# Tuning a nanobody against PqqD

The target is coenzyme PQQ synthesis protein D (PqqD) from Hydrogenobacter thermophilus, and the binder is a nanobody.

Target sequence: MIEYEKIPILKKGVVLRETANRKLLLIPEGYIELDDVSWDILRRCDGTKKLGEIIEELKSVYTGDPKIIEEDTLQLLMELKKECLLDFFSS

Starting nanobody: EVQLVESGGGLVQPGGSLRLSCAASGGNANLLRAGWFRQAPGKEREFVAAIKLIAGTTAYADSVKGRFTISADNSKNTAYLQMNSLKPEDTAVYYCAKKSPLGKFDWGQGTLVTVSS

Here is the predicted structure of the unmutated complex.
Amino acid sequence: MIEYEKIPILKKGVVLRETANRKLLLIPEGYIELDDVSWDILRRCDGTKKLGEIIEELKSVYTGDPKIIEEDTLQLLMELKKECLLDFFSS
Amino acid sequence: EVQLVESGGGLVQPGGSLRLSCAASGGNANLLRAGWFRQAPGKEREFVAAIKLIAGTTAYADSVKGRFTISADNSKNTAYLQMNSLKPEDTAVYYCAKKSPLGKFDWGQGTLVTVSS
Repeated sequence: MIEYEKIPILKKGVVLRETANRKLLLIPEGYIELDDVSWDILRRCDGTKKLGEIIEELKSVYTGDPKIIEEDTLQLLMELKKECLLDFFSS
Repeated sequence: EVQLVESGGGLVQPGGSLRLSCAASGGNANLLRAGWFRQAPGKEREFVAAIKLIAGTTAYADSVKGRFTISADNSKNTAYLQMNSLKPEDTAVYYCAKKSPLGKFDWGQGTLVTVSS
């Protein structure tokens, strides 16, 4: 279970890279192309914000049902943690 | 694990219409990033349409623009493809797809659409 009081951060060697029209997550095995929403979520995972704070920021940026952006954020971070690309720390 | 089940395929005459549905169930059954692909006999699977609910955007293959409309209802975990002005070249097995935030695809088993006189 992901706790909203913990701070998500990308692991060492996992880097966001933006080119002219592509947003990439660079990983040891290659790269993953990110959509704009996933990019925006991961930009905020810089080690300075709790998960709950990141979610509240995203709810203020994206219109529509706030459950949608929260659900997408949790799924993305859980998938990255499962792949050992991101971890959560206590503040 | 998510399961995707398509329905609504069948036989239709040229110029006709069909509406396909894709119901998602299981873990992470949301359809925030959903799409339709198709595969005709002897051809590679090709992109038809996609929708991203958060961004409110849709995309279509050039061959279906103006004739097909993708939509989704996240409260029902269901995506739809409205197919109008069908042509014989639209004959294919149509697959629903769900894309994770990291770009991983989950696929349905497909529904056959046949457009023939």

Every structure and binding change here is a computed prediction, untested at the bench. Numbering runs sequentially along each chain rather than following an antibody scheme.

The starting design sits against a largely helical surface. In CDR1, Arg33 forms salt bridges with target Asp35 and Asp72, while Asn28, Asn30 and Leu32 line the target helix spanning Ile68 to Gln75. Ile54 of CDR2 rests in a hydrophobic patch around target Val37 and Tyr62. In CDR3, Ser100, Pro101 and Leu102 cover the area around target Leu76 and Glu79. Each variant is made from the running best and compared with it.

## R33K

If the running best acquires R33K in CDR1, which way does predicted binding move?

Result: Sharply downward. Arg33 bridges target Asp35 and Asp72 and hydrogen-bonds to Ser38, whereas the lysine variant cannot be placed reliably. Lysine keeps the charge, but probably cannot span these partners as arginine's broad guanidinium group does.

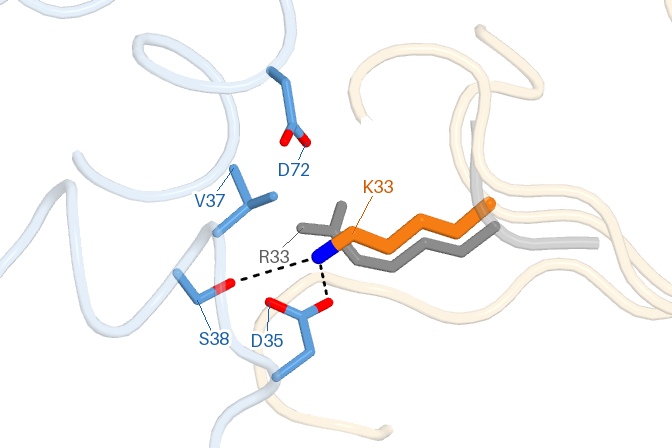
R33K near target Asp35, Ser38 and Asp72, with the old side chain gray, the new one orange and target residues blue. In every panel, a dashed line is a polar contact in that particular model; the text follows the consensus of the predictions, so the two can differ.

## P101V

Is the CDR3 variant P101V a predicted upgrade or downgrade?

Result: A large downgrade. Pro101 touches target Gln75 and Leu76, and its backbone hydrogen-bonds to Ser38. With valine, no dependable pose emerges, perhaps because proline's ring shapes this loop.

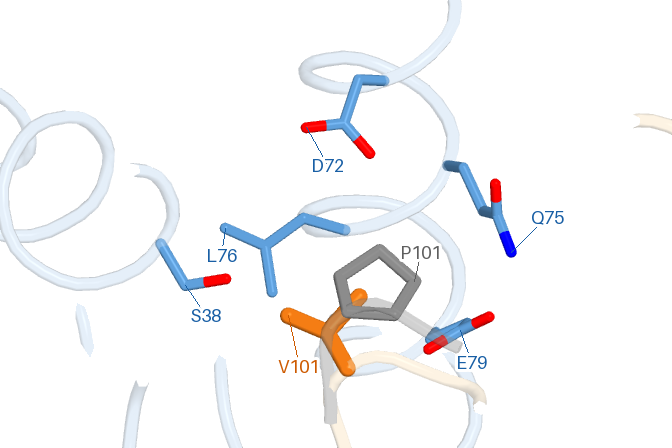
P101V near target Ser38, Gln75 and Leu76.

## I54F

If I introduce I54F in CDR2, does predicted binding go down?

Result: No, it holds about steady. Phenylalanine retains isoleucine's contacts with target Val37, Tyr62, Ile69 and Asp72, trading Ile68 for Leu58. The patch seems to tolerate an aromatic ring without rewarding it, and Ile54 stays.

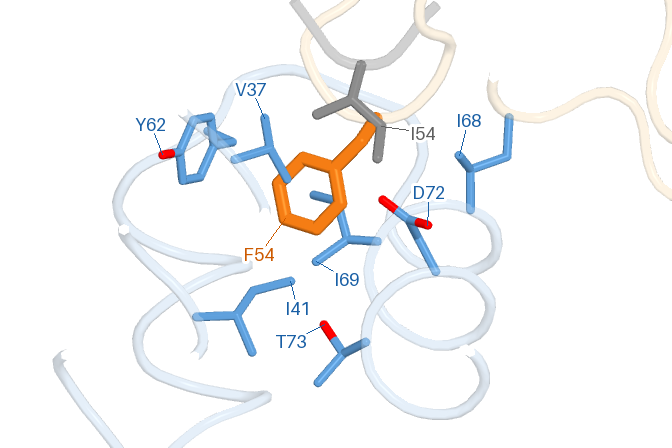
I54F near target Val37, Tyr62 and Ile69.

## R33W

Suppose the running best takes R33W: where does predicted binding head?

Result: Far downward. The pose becomes uncertain. Tryptophan is large but uncharged, so it cannot replace arginine's salt bridges to the target's aspartates.

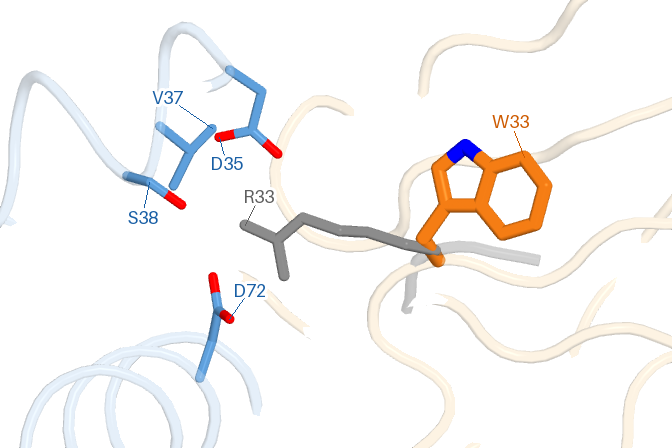
R33W near target Asp35 and Asp72.

## K52I

Does K52I in CDR2 count as an upgrade or a downgrade in the predictions?

Result: An upgrade. Lys52 only grazes target Asp35, while isoleucine settles against it, although binder Asn30 stops leaning on target Glu71. A compact, branched side chain may be worth more here than a poorly engaged charge. This becomes the running best.

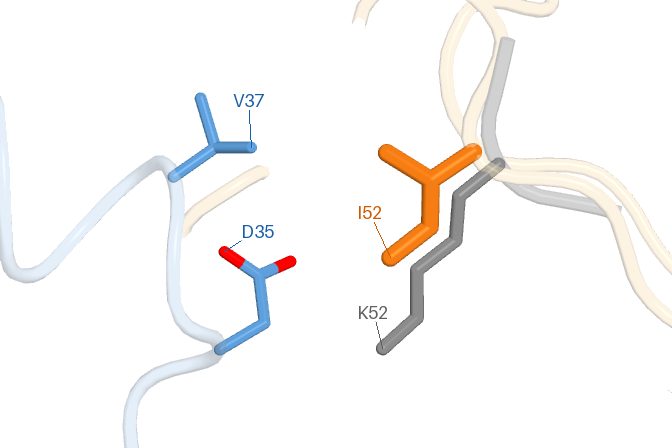
K52I near target Asp35 and Val37.

## N28L, L32Y and L102H

If I combine N28L and L32Y in CDR1 with L102H in CDR3, does predicted binding fall?

Result: Yes, steeply. Asn28 now has no consistent partner, but Leu32 meets target Ile68 and Asp72, and Leu102 meets Leu76, Glu79 and Leu80. The variant has no trustworthy pose. Replacing both leucines with more polar rings may spoil the fit, though no mutation is isolated.

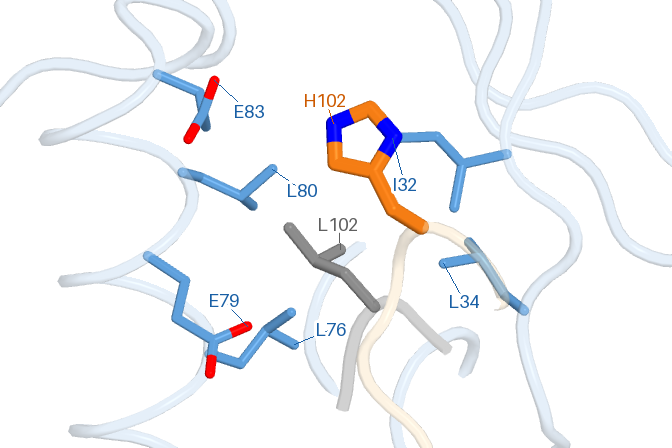
L102H near target Leu76, Glu79 and Leu80, with the variant laid onto the earlier design's pose.

## N30Y, R33F and S100D

With N30Y, R33F and S100D together, which way is binding expected to move?

Result: A long way down, with no reliable pose. Asn30 only brushes target Gln75, so it has little to lose. Phenylalanine, however, removes Arg33's charge, and aspartate puts a negative charge where Ser100 hydrogen-bonds to target Glu79. Either could hurt on this acidic surface.

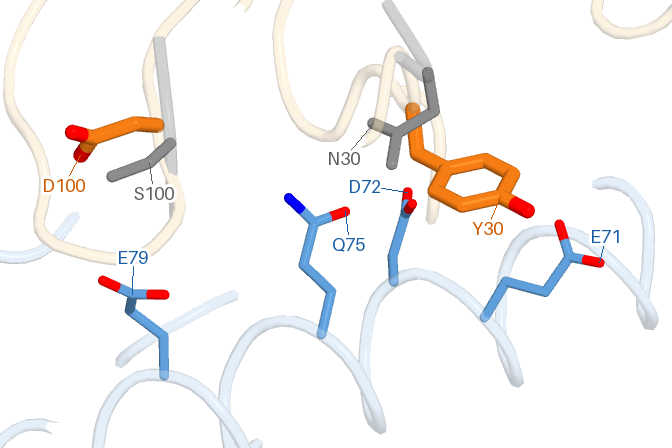
N30Y and S100D near target Glu71, Gln75 and Glu79.

## P101V with Ile52 present

On the design carrying Ile52, is P101V a predicted upgrade or downgrade?

Result: A downgrade. Valine keeps the contact with target Leu76 but gives up Gln75, and the backbone hydrogen bond switches from Ser38 to Glu79. Binder Ser100 loses its own bond to Glu79, and Leu102 shifts from target Leu76 toward Glu83. The loop appears to resettle at a net cost.

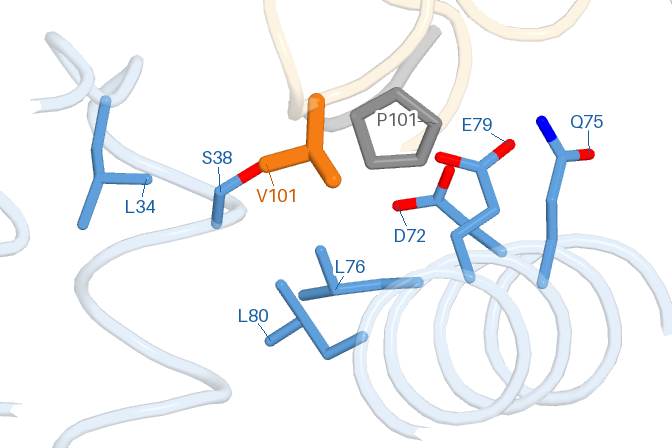
P101V near target Ser38, Leu76 and Glu79.

## L102F

If I make L102F in CDR3, does predicted binding drop?

Result: Yes, heavily. Phenylalanine leaves target Leu76 and reaches Ile32, Glu83 and Leu85. Meanwhile, the Ser100 and Pro101 hydrogen bonds disappear, as does the salt bridge from binder Lys104 to target Glu83. The ring probably gains its contacts by displacing the loop.

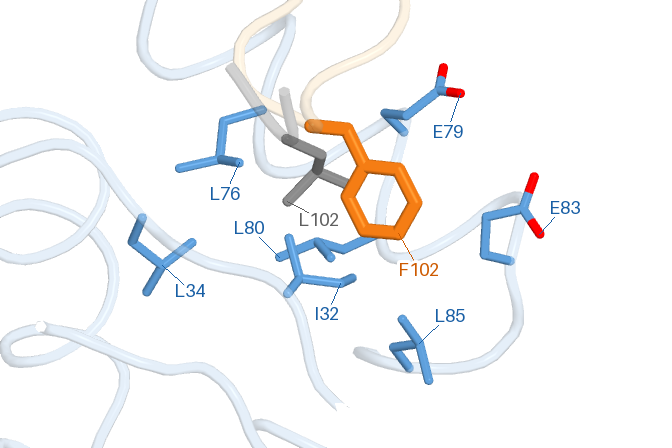
L102F near target Ile32, Glu83 and Leu85.

## L32S, I54T and S100N

If the running best gains L32S, I54T and S100N, one in each CDR, where does predicted binding go?

Result: Downward. Ser32 hydrogen-bonds to target Asp72 but abandons Ile68. Thr54 keeps Val37 and Ile69 but loses Tyr62 and Ile68. Asn100 merely skims Gln75, with no bond to Glu79. The new polar contacts, including one from binder Asn30 to target Glu71, apparently cannot repay these losses.

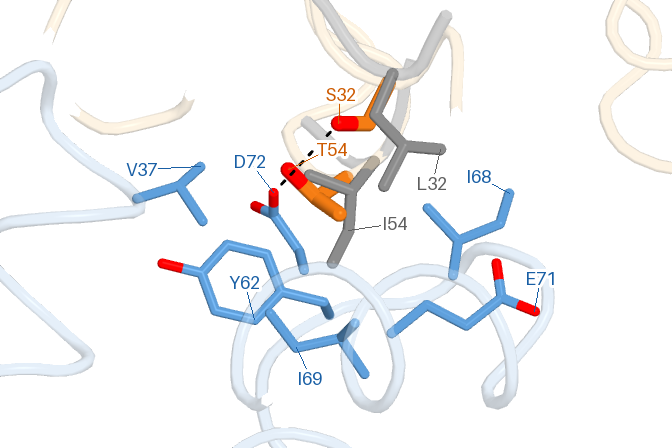
I54T and L32S near target Tyr62, Ile68 and Asp72.

## L53F, S100D and L102W

Do L53F in CDR2 and S100D and L102W in CDR3 make a predicted upgrade or downgrade?

Result: A severe downgrade, leaving the pose unresolved. Leu53 has no regular target contact to lose. Asp100 may repel target Glu79, and tryptophan may crowd Leu102's place beside target Leu76 and Leu80, but their effects cannot be separated.

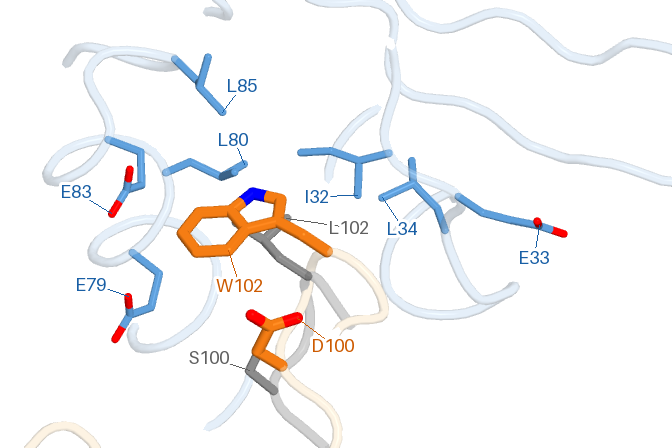
L102W and S100D near target Glu79, Leu80 and Glu83.

## L32Y, R33G and S100Y

If I introduce L32Y, R33G and S100Y, does predicted binding weaken?

Result: Yes, greatly, and the binder finds no convincing placement. Glycine strips away the side chain that bridges target Asp35 and Asp72, which could be explanation enough. The tyrosines also add bulk where Leu32 meets target Ile68 and Ser100 meets Glu79.

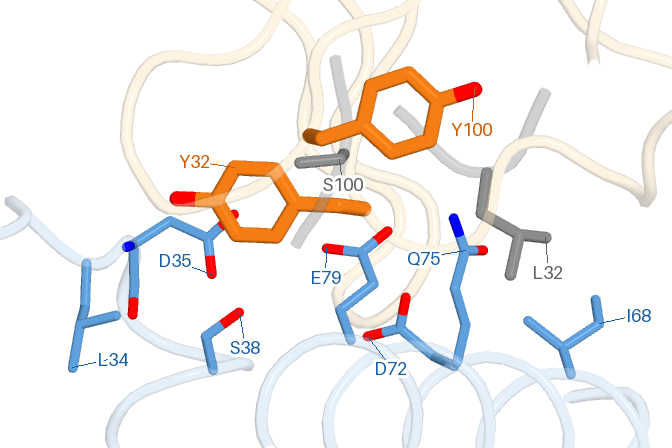
L32Y and S100Y near target Ile68, Asp72 and Glu79, with the variant laid onto the earlier design's pose.

## L32P, I54M and P101V

Should the running best acquire L32P, I54M and P101V, which way would predicted binding move?

Result: Upward. Pro32 stays against target Asp72 and trades Ile68 for Gln75. Flexible Met54 fits the Val37, Tyr62 and Ile69 patch and adds a backbone-to-backbone hydrogen bond with target Gly64. Val101 again touches Leu76 and bonds through its backbone to Glu79, while binder Lys104 loses its salt bridge.

Because P101V alone lowers predicted binding, its companions probably offset it or change how it fits. All three are carried forward.

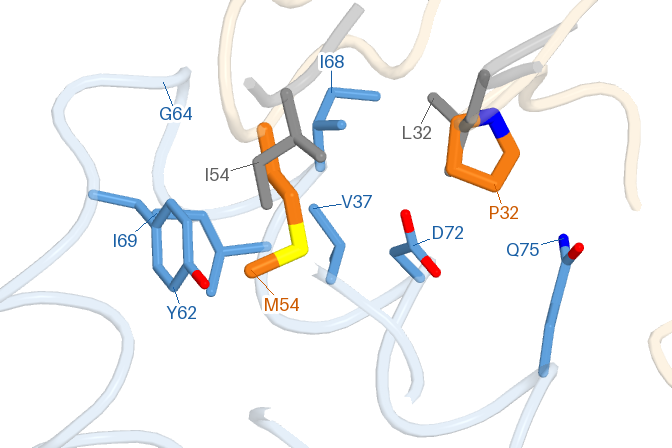
I54M and L32P near target Tyr62, Gly64 and Gln75.

## N28W, L102I and K104R

Is N28W in CDR1, joined by L102I and K104R in CDR3, a predicted upgrade or downgrade?

Result: An upgrade. Where Asn28 hardly reaches the helix, tryptophan's broad ring lies across target Glu71, Leu74, Gln75 and Met78. Ile102 preserves leucine's current contacts with target Ile32 and Glu83. Arg104 turns lysine's faint touch on Glu83 into a salt bridge, despite the like charge of target Lys82 nearby. Binder Lys98 also pairs with target Glu79. The mutations share the credit and join the running best.

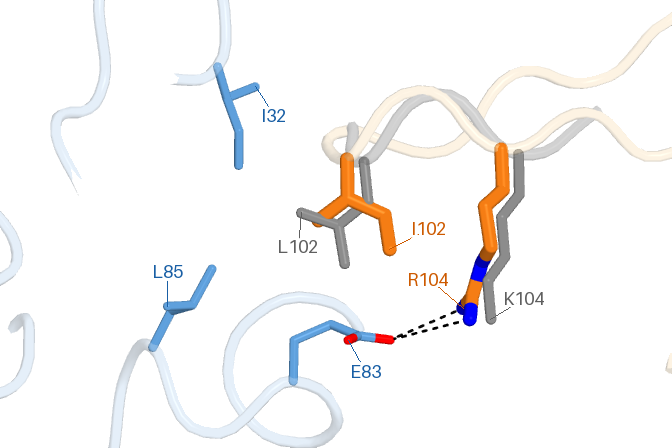
L102I and K104R near target Ile32, Glu83 and Leu85.

## W28Q, I52V and A55I

If I make W28Q in CDR1 plus I52V and A55I in CDR2, does predicted binding decline?

Result: Yes, substantially. Gln28 loses tryptophan's hold on the helix, and the shorter Val52 no longer steadily reaches target Asp35 or Val37. Ile55 adds Val37 to alanine's contact with target Tyr62, but Met54's bond to Gly64 vanishes. The lost packing likely outweighs the gain.

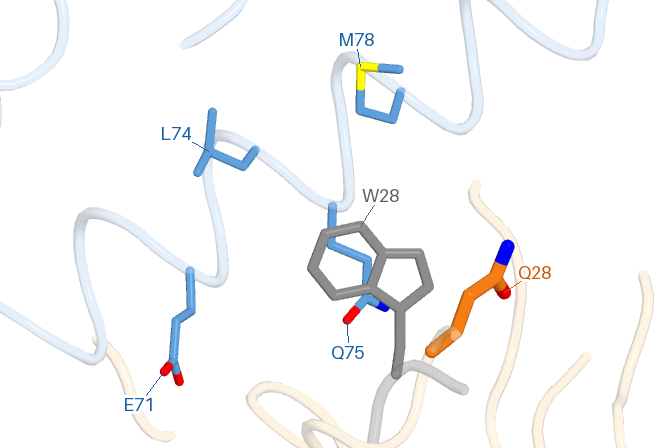
W28Q near target Glu71, Leu74, Gln75 and Met78.

## I52R, S100T and V101I

Given I52R, S100T and V101I, in which direction is binding expected to shift?

Result: Strongly downward, with no credible pose. Arginine replaces Ile52 against target Asp35 and Val37. Threonine enlarges Ser100, which now scarcely meets target Glu79, and isoleucine enlarges Val101 beside Leu76 and Leu80. Crowding is plausible, but the contacts do not identify a cause.

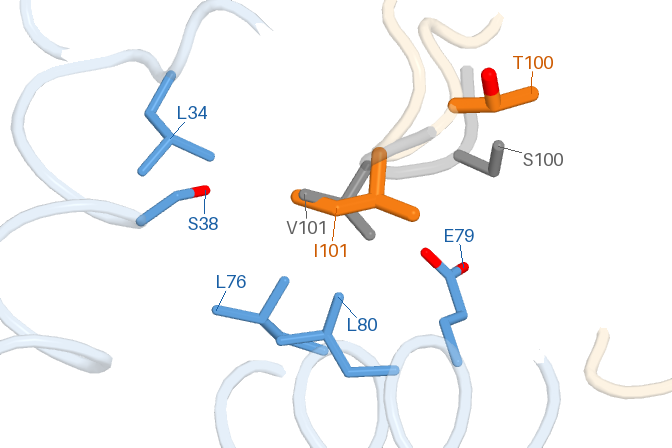
V101I and S100T near target Leu76, Glu79 and Leu80.

## The overall best

The best design carries N28W, L32P, K52I, I54M, P101V, L102I and K104R. Its modelled interface is confident, and its predicted binding is far better than the start's.

Final nanobody: EVQLVESGGGLVQPGGSLRLSCAASGGWANLPRAGWFRQAPGKEREFVAAIILMAGTTAYADSVKGRFTISADNSKNTAYLQMNSLKPEDTAVYYCAKKSVIGRFDWGQGTLVTVSS

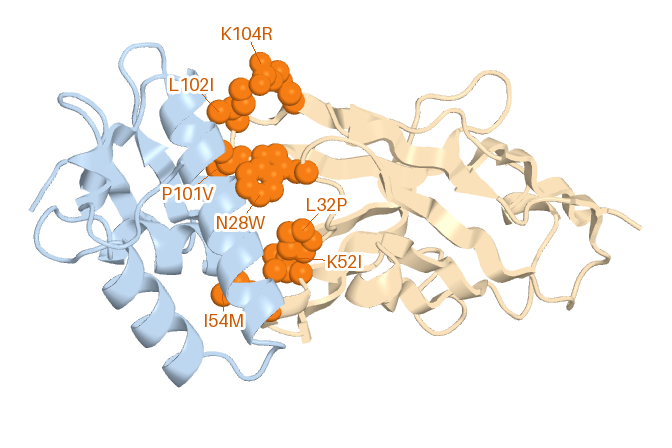
The final complex, with the target pale blue, the binder pale orange and side chains that differ from the start as orange spheres.

## What this target wants

The predictions favor arginine at binder position 33, bridging target Asp35 and Asp72; even lysine is a poor substitute. Around it they favor hydrophobic packing, with isoleucine at 52 against target Asp35 and Val37, and a sizeable nonpolar residue at 54 beside Tyr62 and Ile69. Tryptophan at 28 and proline at 32 cover the target helix around Gln75, though their support comes only from combined mutations.

In CDR3, the predictions favor modest aliphatic side chains at 101 and 102, with Lys98 and Arg104 facing target Glu79 and Glu83. Valine at 101 fares well only in the company of other changes. The predictions argue against aromatic rings at 102 and against shrinking the hydrophobic contacts of CDR2. Serine remains the cautious choice at 100, where every replacement, always tested alongside other mutations, accompanies weaker predicted binding.